# Side-chain chemistry at a nanobody interface with an actinomycete lipoprotein

A surface that mixes acidic and basic side chains with glycines and a few aliphatic residues is awkward to bind: it offers little hydrophobic area, and each polar group removed from water needs a new partner. A site spanning helices and loops of a periplasmic or secreted lipoprotein from Actinomycetes posed this problem for a nanobody (VHH). All structures were computed, so every effect on binding is a prediction rather than a measurement.

Target sequence: MTGEFPSLEARQLLRVLGRLGYRVTRQDGSSHRWLEADGRPRLRLAFHDRVTVGPGLVRQILVKQVGLTVEEALEVIHGD

Starting nanobody: QLQLVESGGGLVQPGGSLRLSCEASGFTVSSYATAWYRQAPGKQRELVAFIKGNGYTNYADSVKGRFTISRDNAKNTVYLQMNSLRPEDTAIYYCAKLSYGYPNSDYNYWGKGTPVTVSS

Computed backbone of the complex, before any changes:
Amino acid sequence: MTGEFPSLEARQLLRVLGRLGYRVTRQDGSSHRWLEADGRPRLRLAFHDRVTVGPGLVRQILVKQVGLTVEEALEVIHGD
Amino acid sequence: QLQLVESGGGLVQPGGSLRLSCEASGFTVSSYATAWYRQAPGKQRELVAFIKGNGYTNYADSVKGRFTISRDNAKNTVYLQMNSLRPEDTAIYYCAKLSYGYPNSDYNYWGKGTPVTVSS
Repeated sequence: MTGEFPSLEARQLLRVLGRLGYRVTRQDGSSHRWLEADGRPRLRLAFHDRVTVGPGLVRQILVKQVGLTVEEALEVIHGD
Repeated sequence: QLQLVESGGGLVQPGGSLRLSCEASGFTVSSYATAWYRQAPGKQRELVAFIKGNGYTNYADSVKGRFTISRDNAKNTVYLQMNSLRPEDTAIYYCAKLSYGYPNSDYNYWGKGTPVTVSS
């Protein structure tokens, strides 16, 4: 169970990734986006704007793909 | 309360070595990225090296091959081993906790700095 992580709306997750310096560099339609940030792995995300991204996928994107620790990921989610 | 206390600075001849230490409290160096920055007189503060929370390291081009960032999780301390020092390395060296795991954050927490002078 990934009880430490919240669900995030797609827009909220994109805002979180923006705090990490990610920008959308390519978008195919309304759901497929490539994001890049200096010094971080390129991401490809495939979800629509109105989708709620579940805790497991939030964790996978921030910890596994971006390479944050759990603590760092929770910090960026809850920071403003 | 977050604190970062740098030590190990001093006067050294060109070609010499120094080891800087940054003892952290209020957070764990195994869970958050920590960096060394430096600021020479009349220049902007610049990134020297950082160690990510997951343990990966990155270096500015100007110090690659000469400087090594490391940490001791048991002592909650980050180190900067500086070898083959040059006069251009003269600066105040600062330890920082990086918010959001990367050096481009506006909300880094800073130590007070430790001065390093490389001179004949």

At each step, a script mutated the best design so far. All mutations were in the binder, and numbering ran sequentially along each chain, not by an antibody scheme.

## 1. S31F+G101A

Carrying S31F+G101A, the binder was predicted to attach less firmly than the starting design, which was kept. The mutations put an aromatic ring in the first binding loop, CDR1, and replaced a flexible glycine in CDR3. Neither design could be placed reliably on the target, so contacts could not explain the decline.

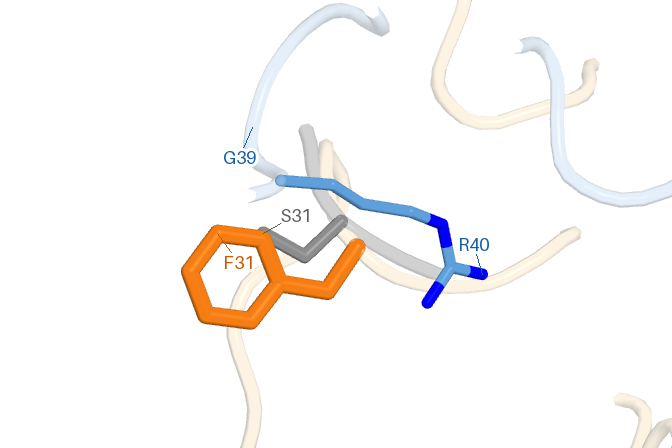
S31F near target Gly39 and Arg40, with the old binder overlaid on the new pose, the old side chain gray, the new one orange and target residues blue. Each close-up shows one of several predicted models, with close polar atoms joined by dashes; some don't hold up in repeat predictions, and the text doesn't count them.

## 2. N54T+Y100M

In the presence of N54T+Y100M, modeled binding appeared diminished. CDR2 exchanged an amide for a branched alcohol, and CDR3 exchanged a phenol for a flexible thioether. The binder's position remained uncertain, leaving the cause unresolved, and the starting design stayed in place.

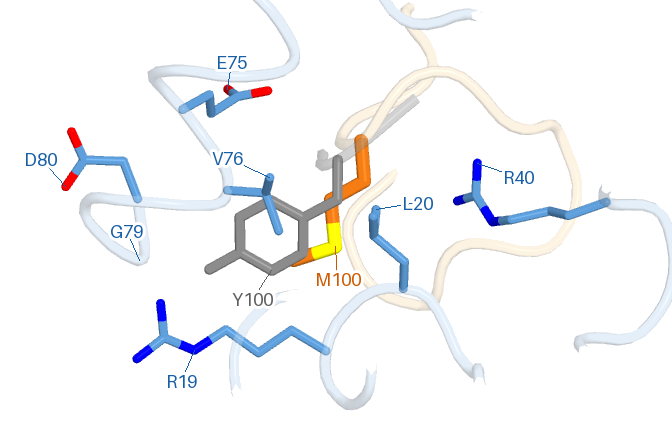
Y100M among target residues including Arg19, Leu20, Val76 and Asp80.

## 3. K52Q+S99R

The K52Q+S99R mutant looked like an improvement in the predictions and became the best design so far. A defined pose emerged, in which Arg99 in CDR3 lay against target Asp80 and hydrogen-bonded to its backbone, while Gln52 in CDR2 grazed target Gly39 and Arg40. Arginine's reach and charge plausibly suited the target's acidic C-terminus, although the effects of the two mutations could not be separated.

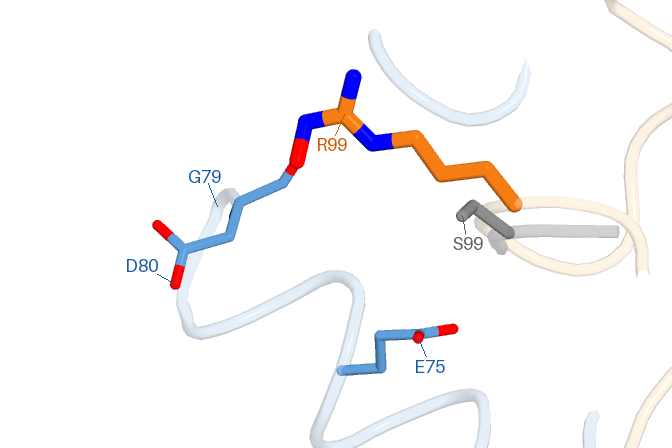
S99R beside target Glu75, Gly79 and Asp80.

## 4. S31K+F50L+Y102N

For S31K+F50L+Y102N, predicted binding improved relative to the best design so far, and all three mutations were carried forward. In CDR2, Leu50 rested on target Asp38, whereas Phe50 had lacked a steady partner. In CDR3, Tyr102 had leaned on target Arg40; Asn102 instead hydrogen-bonded to the backbone of target Arg19 and sat against Leu20 and Gly21.

CDR1 gave up contacts. Ser31 had touched target Glu71 and bonded through its backbone to Thr69, but Lys31 only brushed Glu72, and binder Tyr32 and Ala33 also lost their hold on that patch. Meanwhile, binder Tyr56 and Tyr100 gained contact with target Gly39 and Leu20, respectively. This transfer toward CDR2 and CDR3 may have underlain the joint gain.

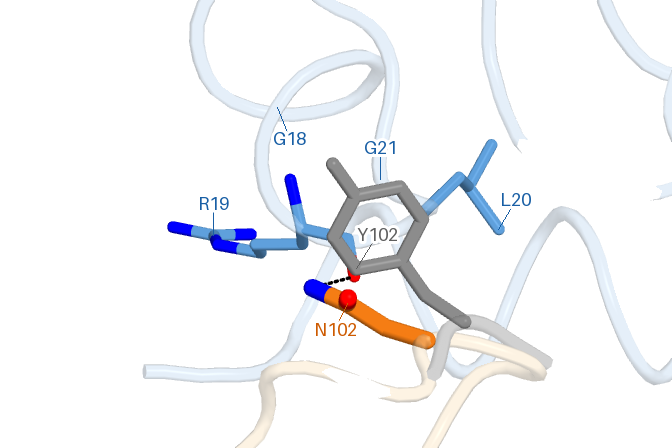
Y102N beside target Gly18, Arg19, Leu20 and Gly21, with the old binder overlaid on the new pose.

## 5. N104Y

Carrying N104Y, the binder was expected to attach with about equal firmness, and the mutation was not kept. Asn104 in CDR3 had made no lasting contact, whereas Tyr104 hydrogen-bonded to target Asp38. A bond to an exposed carboxylate may do little more than replace one to water.

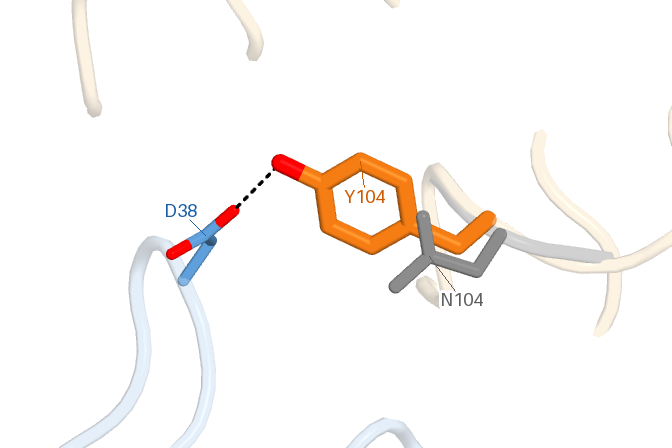
N104Y beside target Asp38.

## 6. Y56D+Y100S+G101L

With Y56D+Y100S+G101L present, computed binding appeared greatly diminished, and the set was discarded. Binder Tyr56 had covered target Gly39 and Pro41. Binder Tyr100 had nestled against target Arg19, Leu20 and Val76, its backbone bonded to Arg40, while neighboring Gly101 skimmed the surface. The mutant had no dependable pose. Replacing both rings with small polar groups probably removed useful nonpolar contact, though the added bulk of Leu101 could also have contributed.

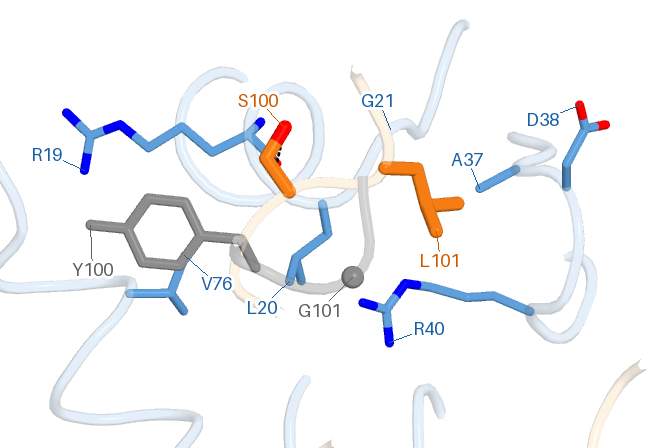
Y100S+G101L among target residues including Arg19, Leu20, Arg40 and Val76.

## 7. Q52K+N102Y

The Q52K+N102Y mutant looked like a large step backward in the models, and these reversions were dropped. In the best design so far, Gln52 lay along target Gly39 and Arg40, hydrogen-bonding to Arg40 and the Asp38 backbone. Lys52 held no steady contact, perhaps because its charged amine cannot accept a hydrogen bond and would be repelled by arginine. Binder Tyr102 lost the asparagine's bond to the target Arg19 backbone and only grazed Leu20 and Arg40. CDR1 returned to target Thr69 and Glu71.

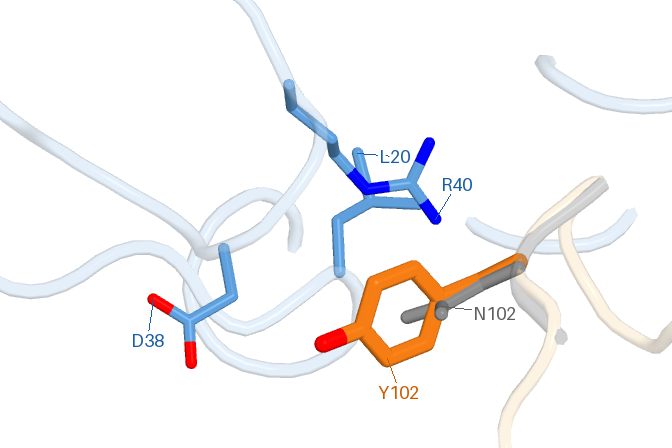
N102Y near target Leu20, Asp38 and Arg40, with the old binder overlaid on the new pose.

## 8. L50K+Y100V+G101I

For L50K+Y100V+G101I, predicted binding deteriorated, so the best design so far stood. The pose shifted: binder Lys50 lost leucine's contact with target Asp38, Val100 lay on target Glu72 and Glu75, away from the tyrosine's site, and Ile101 met target Val76, Gly79 and Asp80. Binder Asn102 also lost its bond to the target backbone. The new contacts, some pairing nonpolar with acidic side chains, apparently did not compensate.

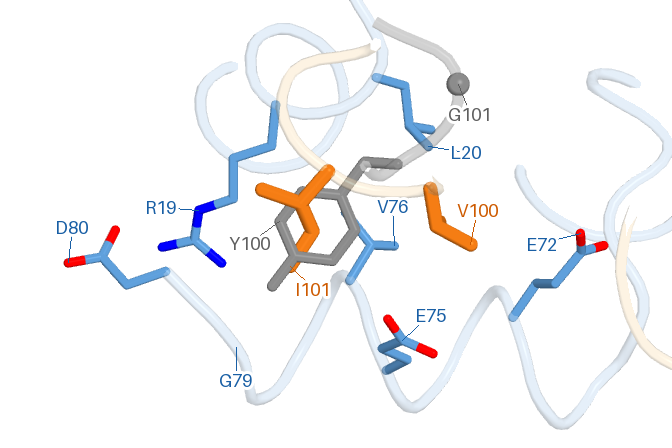
Y100V+G101I among target residues including Glu72, Glu75, Val76 and Asp80.

## 9. Y32T+N102K

Carrying Y32T+N102K, the binder was predicted to attach far less firmly, and the pair was rejected. No reliable pose remained. Binder Tyr32 had only brushed target Glu75, whereas Asn102 had fitted against target Arg19, Leu20 and Gly21. Placing a long cation beside that arginine seemed the likelier cause, but it was not tested alone.

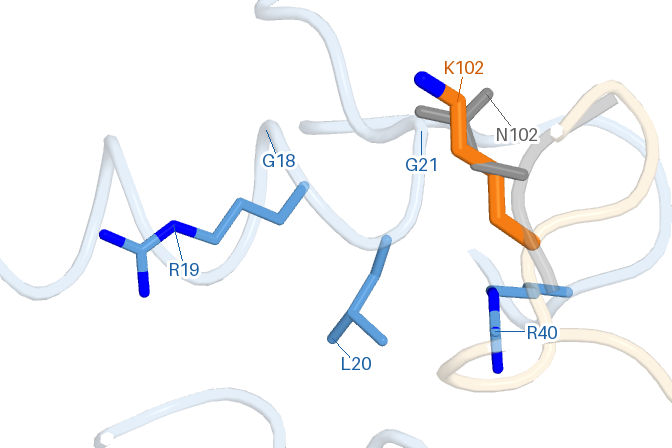
N102K near target Gly18, Arg19, Leu20, Gly21 and Arg40.

## 10. Q52P+Y56L+N58K

In the presence of Q52P+Y56L+N58K, modeled binding appeared diminished, and none was retained. Binder Gln52, Tyr56 and Asn58 had together held the target loop from Asp38 to Pro41, with Asn58 hydrogen-bonded to Asp38. Pro52 and Leu56 found no steady partners, and Lys58 merely skimmed target Gly39. Loss of the amides and the ring probably loosened CDR2, while CDR1 again met target Thr69 and Glu71.

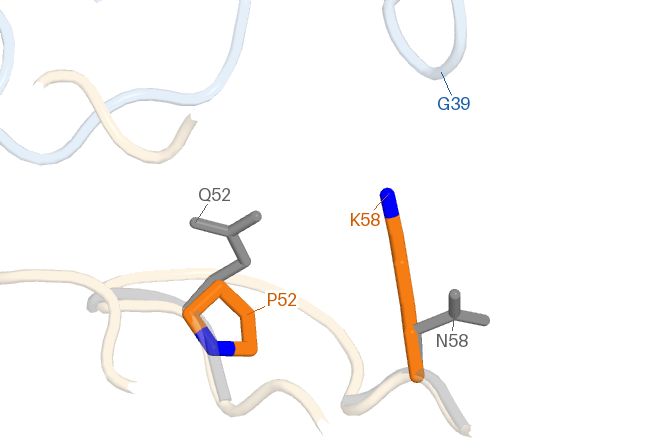
Q52P+N58K near target Gly39, with the old binder overlaid on the new pose.

## 11. L50F

The L50F mutant looked like a step backward in predicted binding, so Leu50 stayed. Phenylalanine failed to keep leucine's contact with target Asp38. Binder Tyr56 and Tyr100 left target Gly39 and Leu20, and CDR1 regained its earlier contacts. This lone reversion supported a contribution from F50L in step 4, possibly because the smaller side chain let CDR2 settle against the target loop.

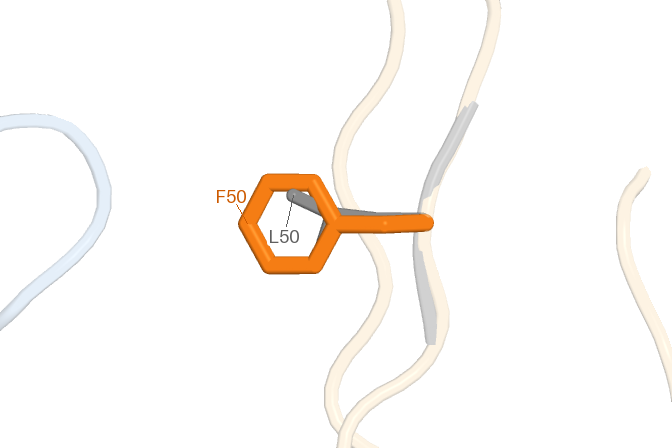
L50F with the old binder overlaid on the new pose and no target residue near enough to draw.

## 12. Y32K

For Y32K, predicted binding improved greatly, and the mutant became the best design so far. Where Tyr32 in CDR1 had only brushed target Glu75, Lys32 formed a salt bridge with it. Binder Tyr100 also gained contact with target Gly79 and hydrogen bonds to the Gly79 and Asp80 backbone. The gain belonged to this one mutation, and likely reflected both charge pairing and closer seating of CDR3.

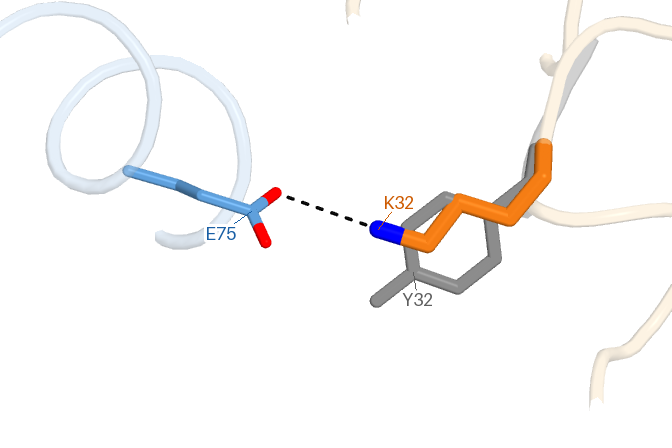
Y32K beside target Glu75.

## 13. L50F+N102Y

Carrying L50F+N102Y, the binder was expected to attach far less firmly, and both reversions were discarded. Binder Leu50 had rested on target Asp38, and Asn102 had by now bonded to the backbone of both target Gly18 and Arg19. With bulky rings at these positions, no trustworthy pose was found, suggesting that Lys32 could not make up for their effect.

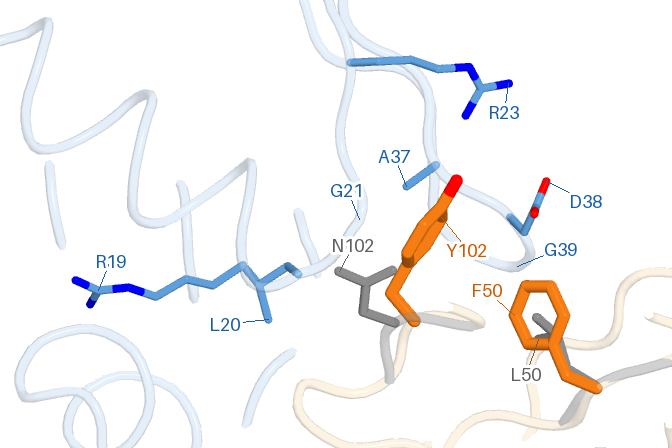
L50F+N102Y overlaid on the earlier design's pose, near target residues including Arg19, Leu20, Gly21 and Asp38.

## 14. K32H+Q52T+N102F

With K32H+Q52T+N102F present, computed binding appeared sharply diminished, and the set was dropped. The binder's placement became uncertain. Mostly neutral histidine would pair poorly with target Glu75, threonine lacks glutamine's reach toward target Asp38 and Arg40, and a phenyl ring cannot replace asparagine's bonds to the target backbone. Any of these could have contributed.

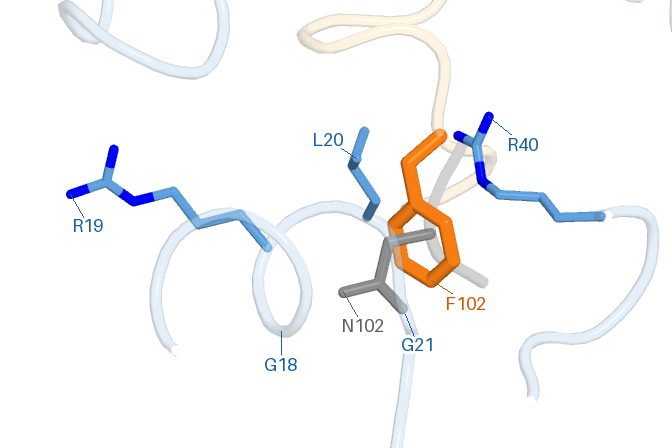
N102F near target Gly18, Arg19, Leu20, Gly21 and Arg40.

## 15. N58Y+P103K

The N58Y+P103K mutant looked like a major setback in the predictions and was not kept. Binder Asn58 and Pro103 had both pressed against target Asp38, the asparagine adding a hydrogen bond. The mutant had no well-defined pose despite offering that acid a lysine. Tyrosine may have crowded the site, or losing proline may have made CDR3 too flexible.

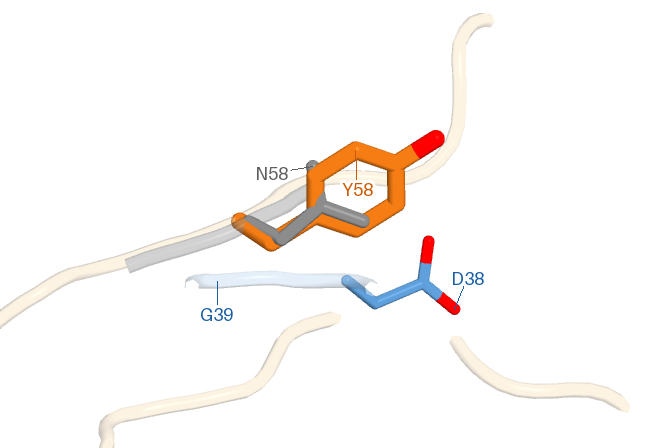
N58Y overlaid on the earlier design's pose, beside target Asp38 and Gly39.

## 16. N54M+Y56D+P103I

For N54M+Y56D+P103I, predicted binding deteriorated steeply, leaving the best design so far unchanged. Binder Asn54 had only grazed target Val66 and Gly67, whereas Tyr56 and Pro103 had lain against the target loop from Asp38 to Pro41. The latter two changes therefore seemed more suspect, but the mutant could not be positioned reliably enough to tell.

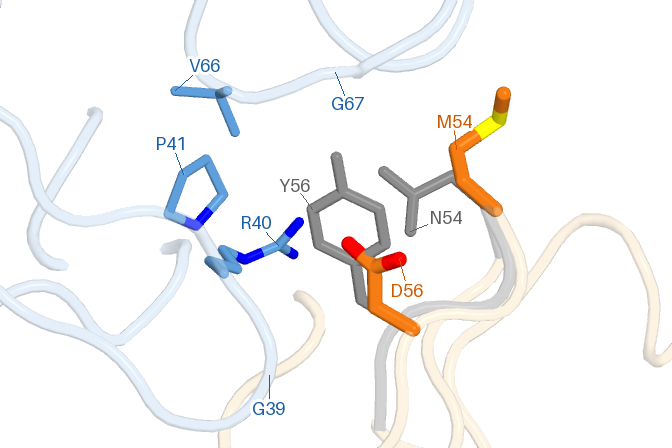
N54M+Y56D overlaid on the earlier design's pose, near target Gly39, Arg40, Pro41, Val66 and Gly67.

## 17. Y56H+Y100W

Carrying Y56H+Y100W, the binder was predicted to attach about as firmly as before, and the pair was not adopted. Binder Trp100 preserved tyrosine's packing against target Arg19, Leu20, Val76, Gly79 and Asp80, along with the hydrogen bonds to Arg40 and Asp80, but not that to Gly79. Binder His56 only skimmed target Gly39, and Pro103 left target Asp38. Keeping rings at both mutated positions apparently preserved enough of the interface.

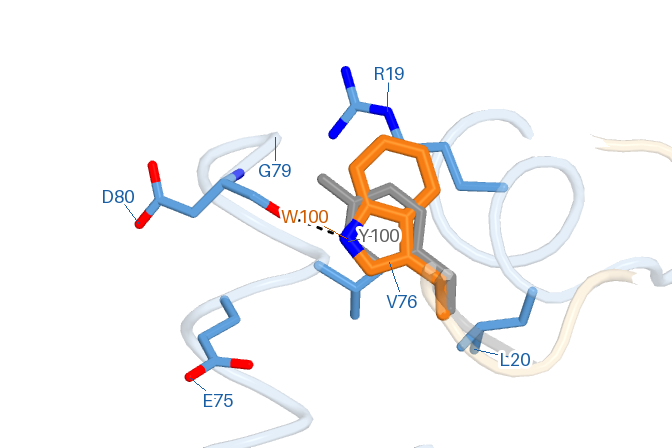
Y100W among target residues including Arg19, Leu20, Val76, Gly79 and Asp80.

## 18. Y56V+Y100I

In the presence of Y56V+Y100I, modeled binding appeared greatly diminished, and both tyrosines were retained. The mutant lacked a credible pose. Its short, branched side chains probably could not cover target Gly39 and Pro41 or span the surface from Leu20 to Asp80, suggesting that hydrophobicity alone was insufficient.

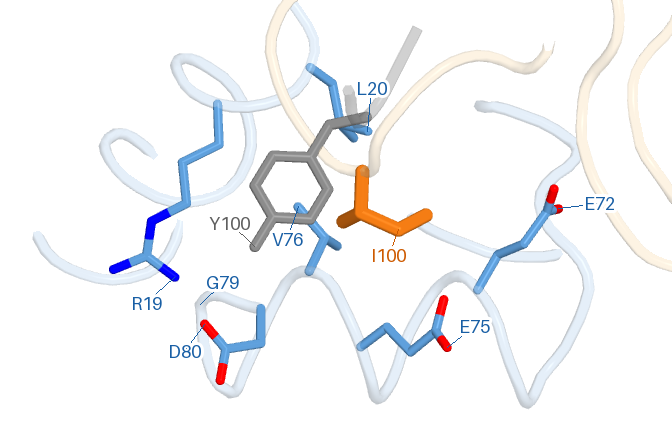
Y100I among target residues including Arg19, Leu20, Val76 and Asp80.

## The resulting design and the target's preferences

The best design overall came from step 12 and carried S31K+Y32K+F50L+K52Q+S99R+Y102N. It was predicted to bind far better than the starting nanobody, through a confidently modeled interface.

Final nanobody: QLQLVESGGGLVQPGGSLRLSCEASGFTVSKKATAWYRQAPGKQRELVALIQGNGYTNYADSVKGRFTISRDNAKNTVYLQMNSLRPEDTAIYYCAKLRYGNPNSDYNYWGKGTPVTVSS

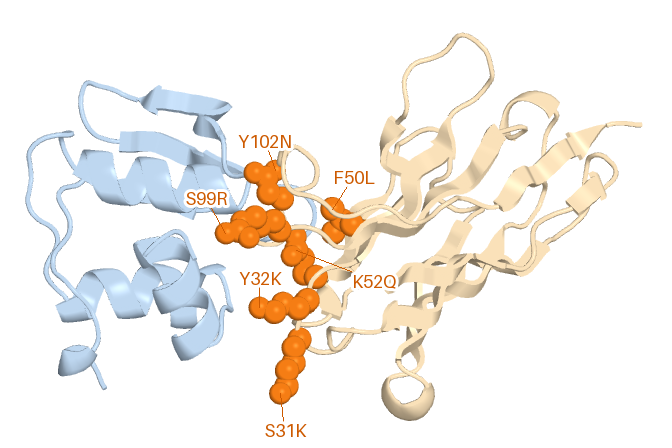
The whole final complex, with the target pale blue, the binder pale orange and side chains that differ from the start as orange spheres.

The predictions favored lysine at binder position 32, paired with target Glu75, and leucine over phenylalanine at position 50, against target Asp38. Single mutations supported both choices; the remaining preferences were inferred from combined mutations and contacts.

In CDR3, the models favored a large aromatic residue at position 100, tyrosine or tryptophan, bridging target Leu20, Val76 and the C-terminus. Beside it, binder Arg99 bonded to the target Asp80 backbone, and the small amide of Asn102 to the backbone of target Gly18 and Arg19. The target loop from Asp38 to Pro41 was best matched by the binder's Gln52 and Asn58 amides, a ring at position 56 and proline at 103.

The predictions disfavored combinations that put aromatic residues or lysine at binder position 102, removed the rings at 56 or 100, or replaced the amides at 52 or 58. They also disfavored poses that traded contacts at target Leu20 and Gly39 for CDR1 contacts at Thr69 and Glu71. Positive charge was no general remedy: its clearest predicted benefit came where it met a specific carboxylate and left the surrounding hydrogen bonds intact.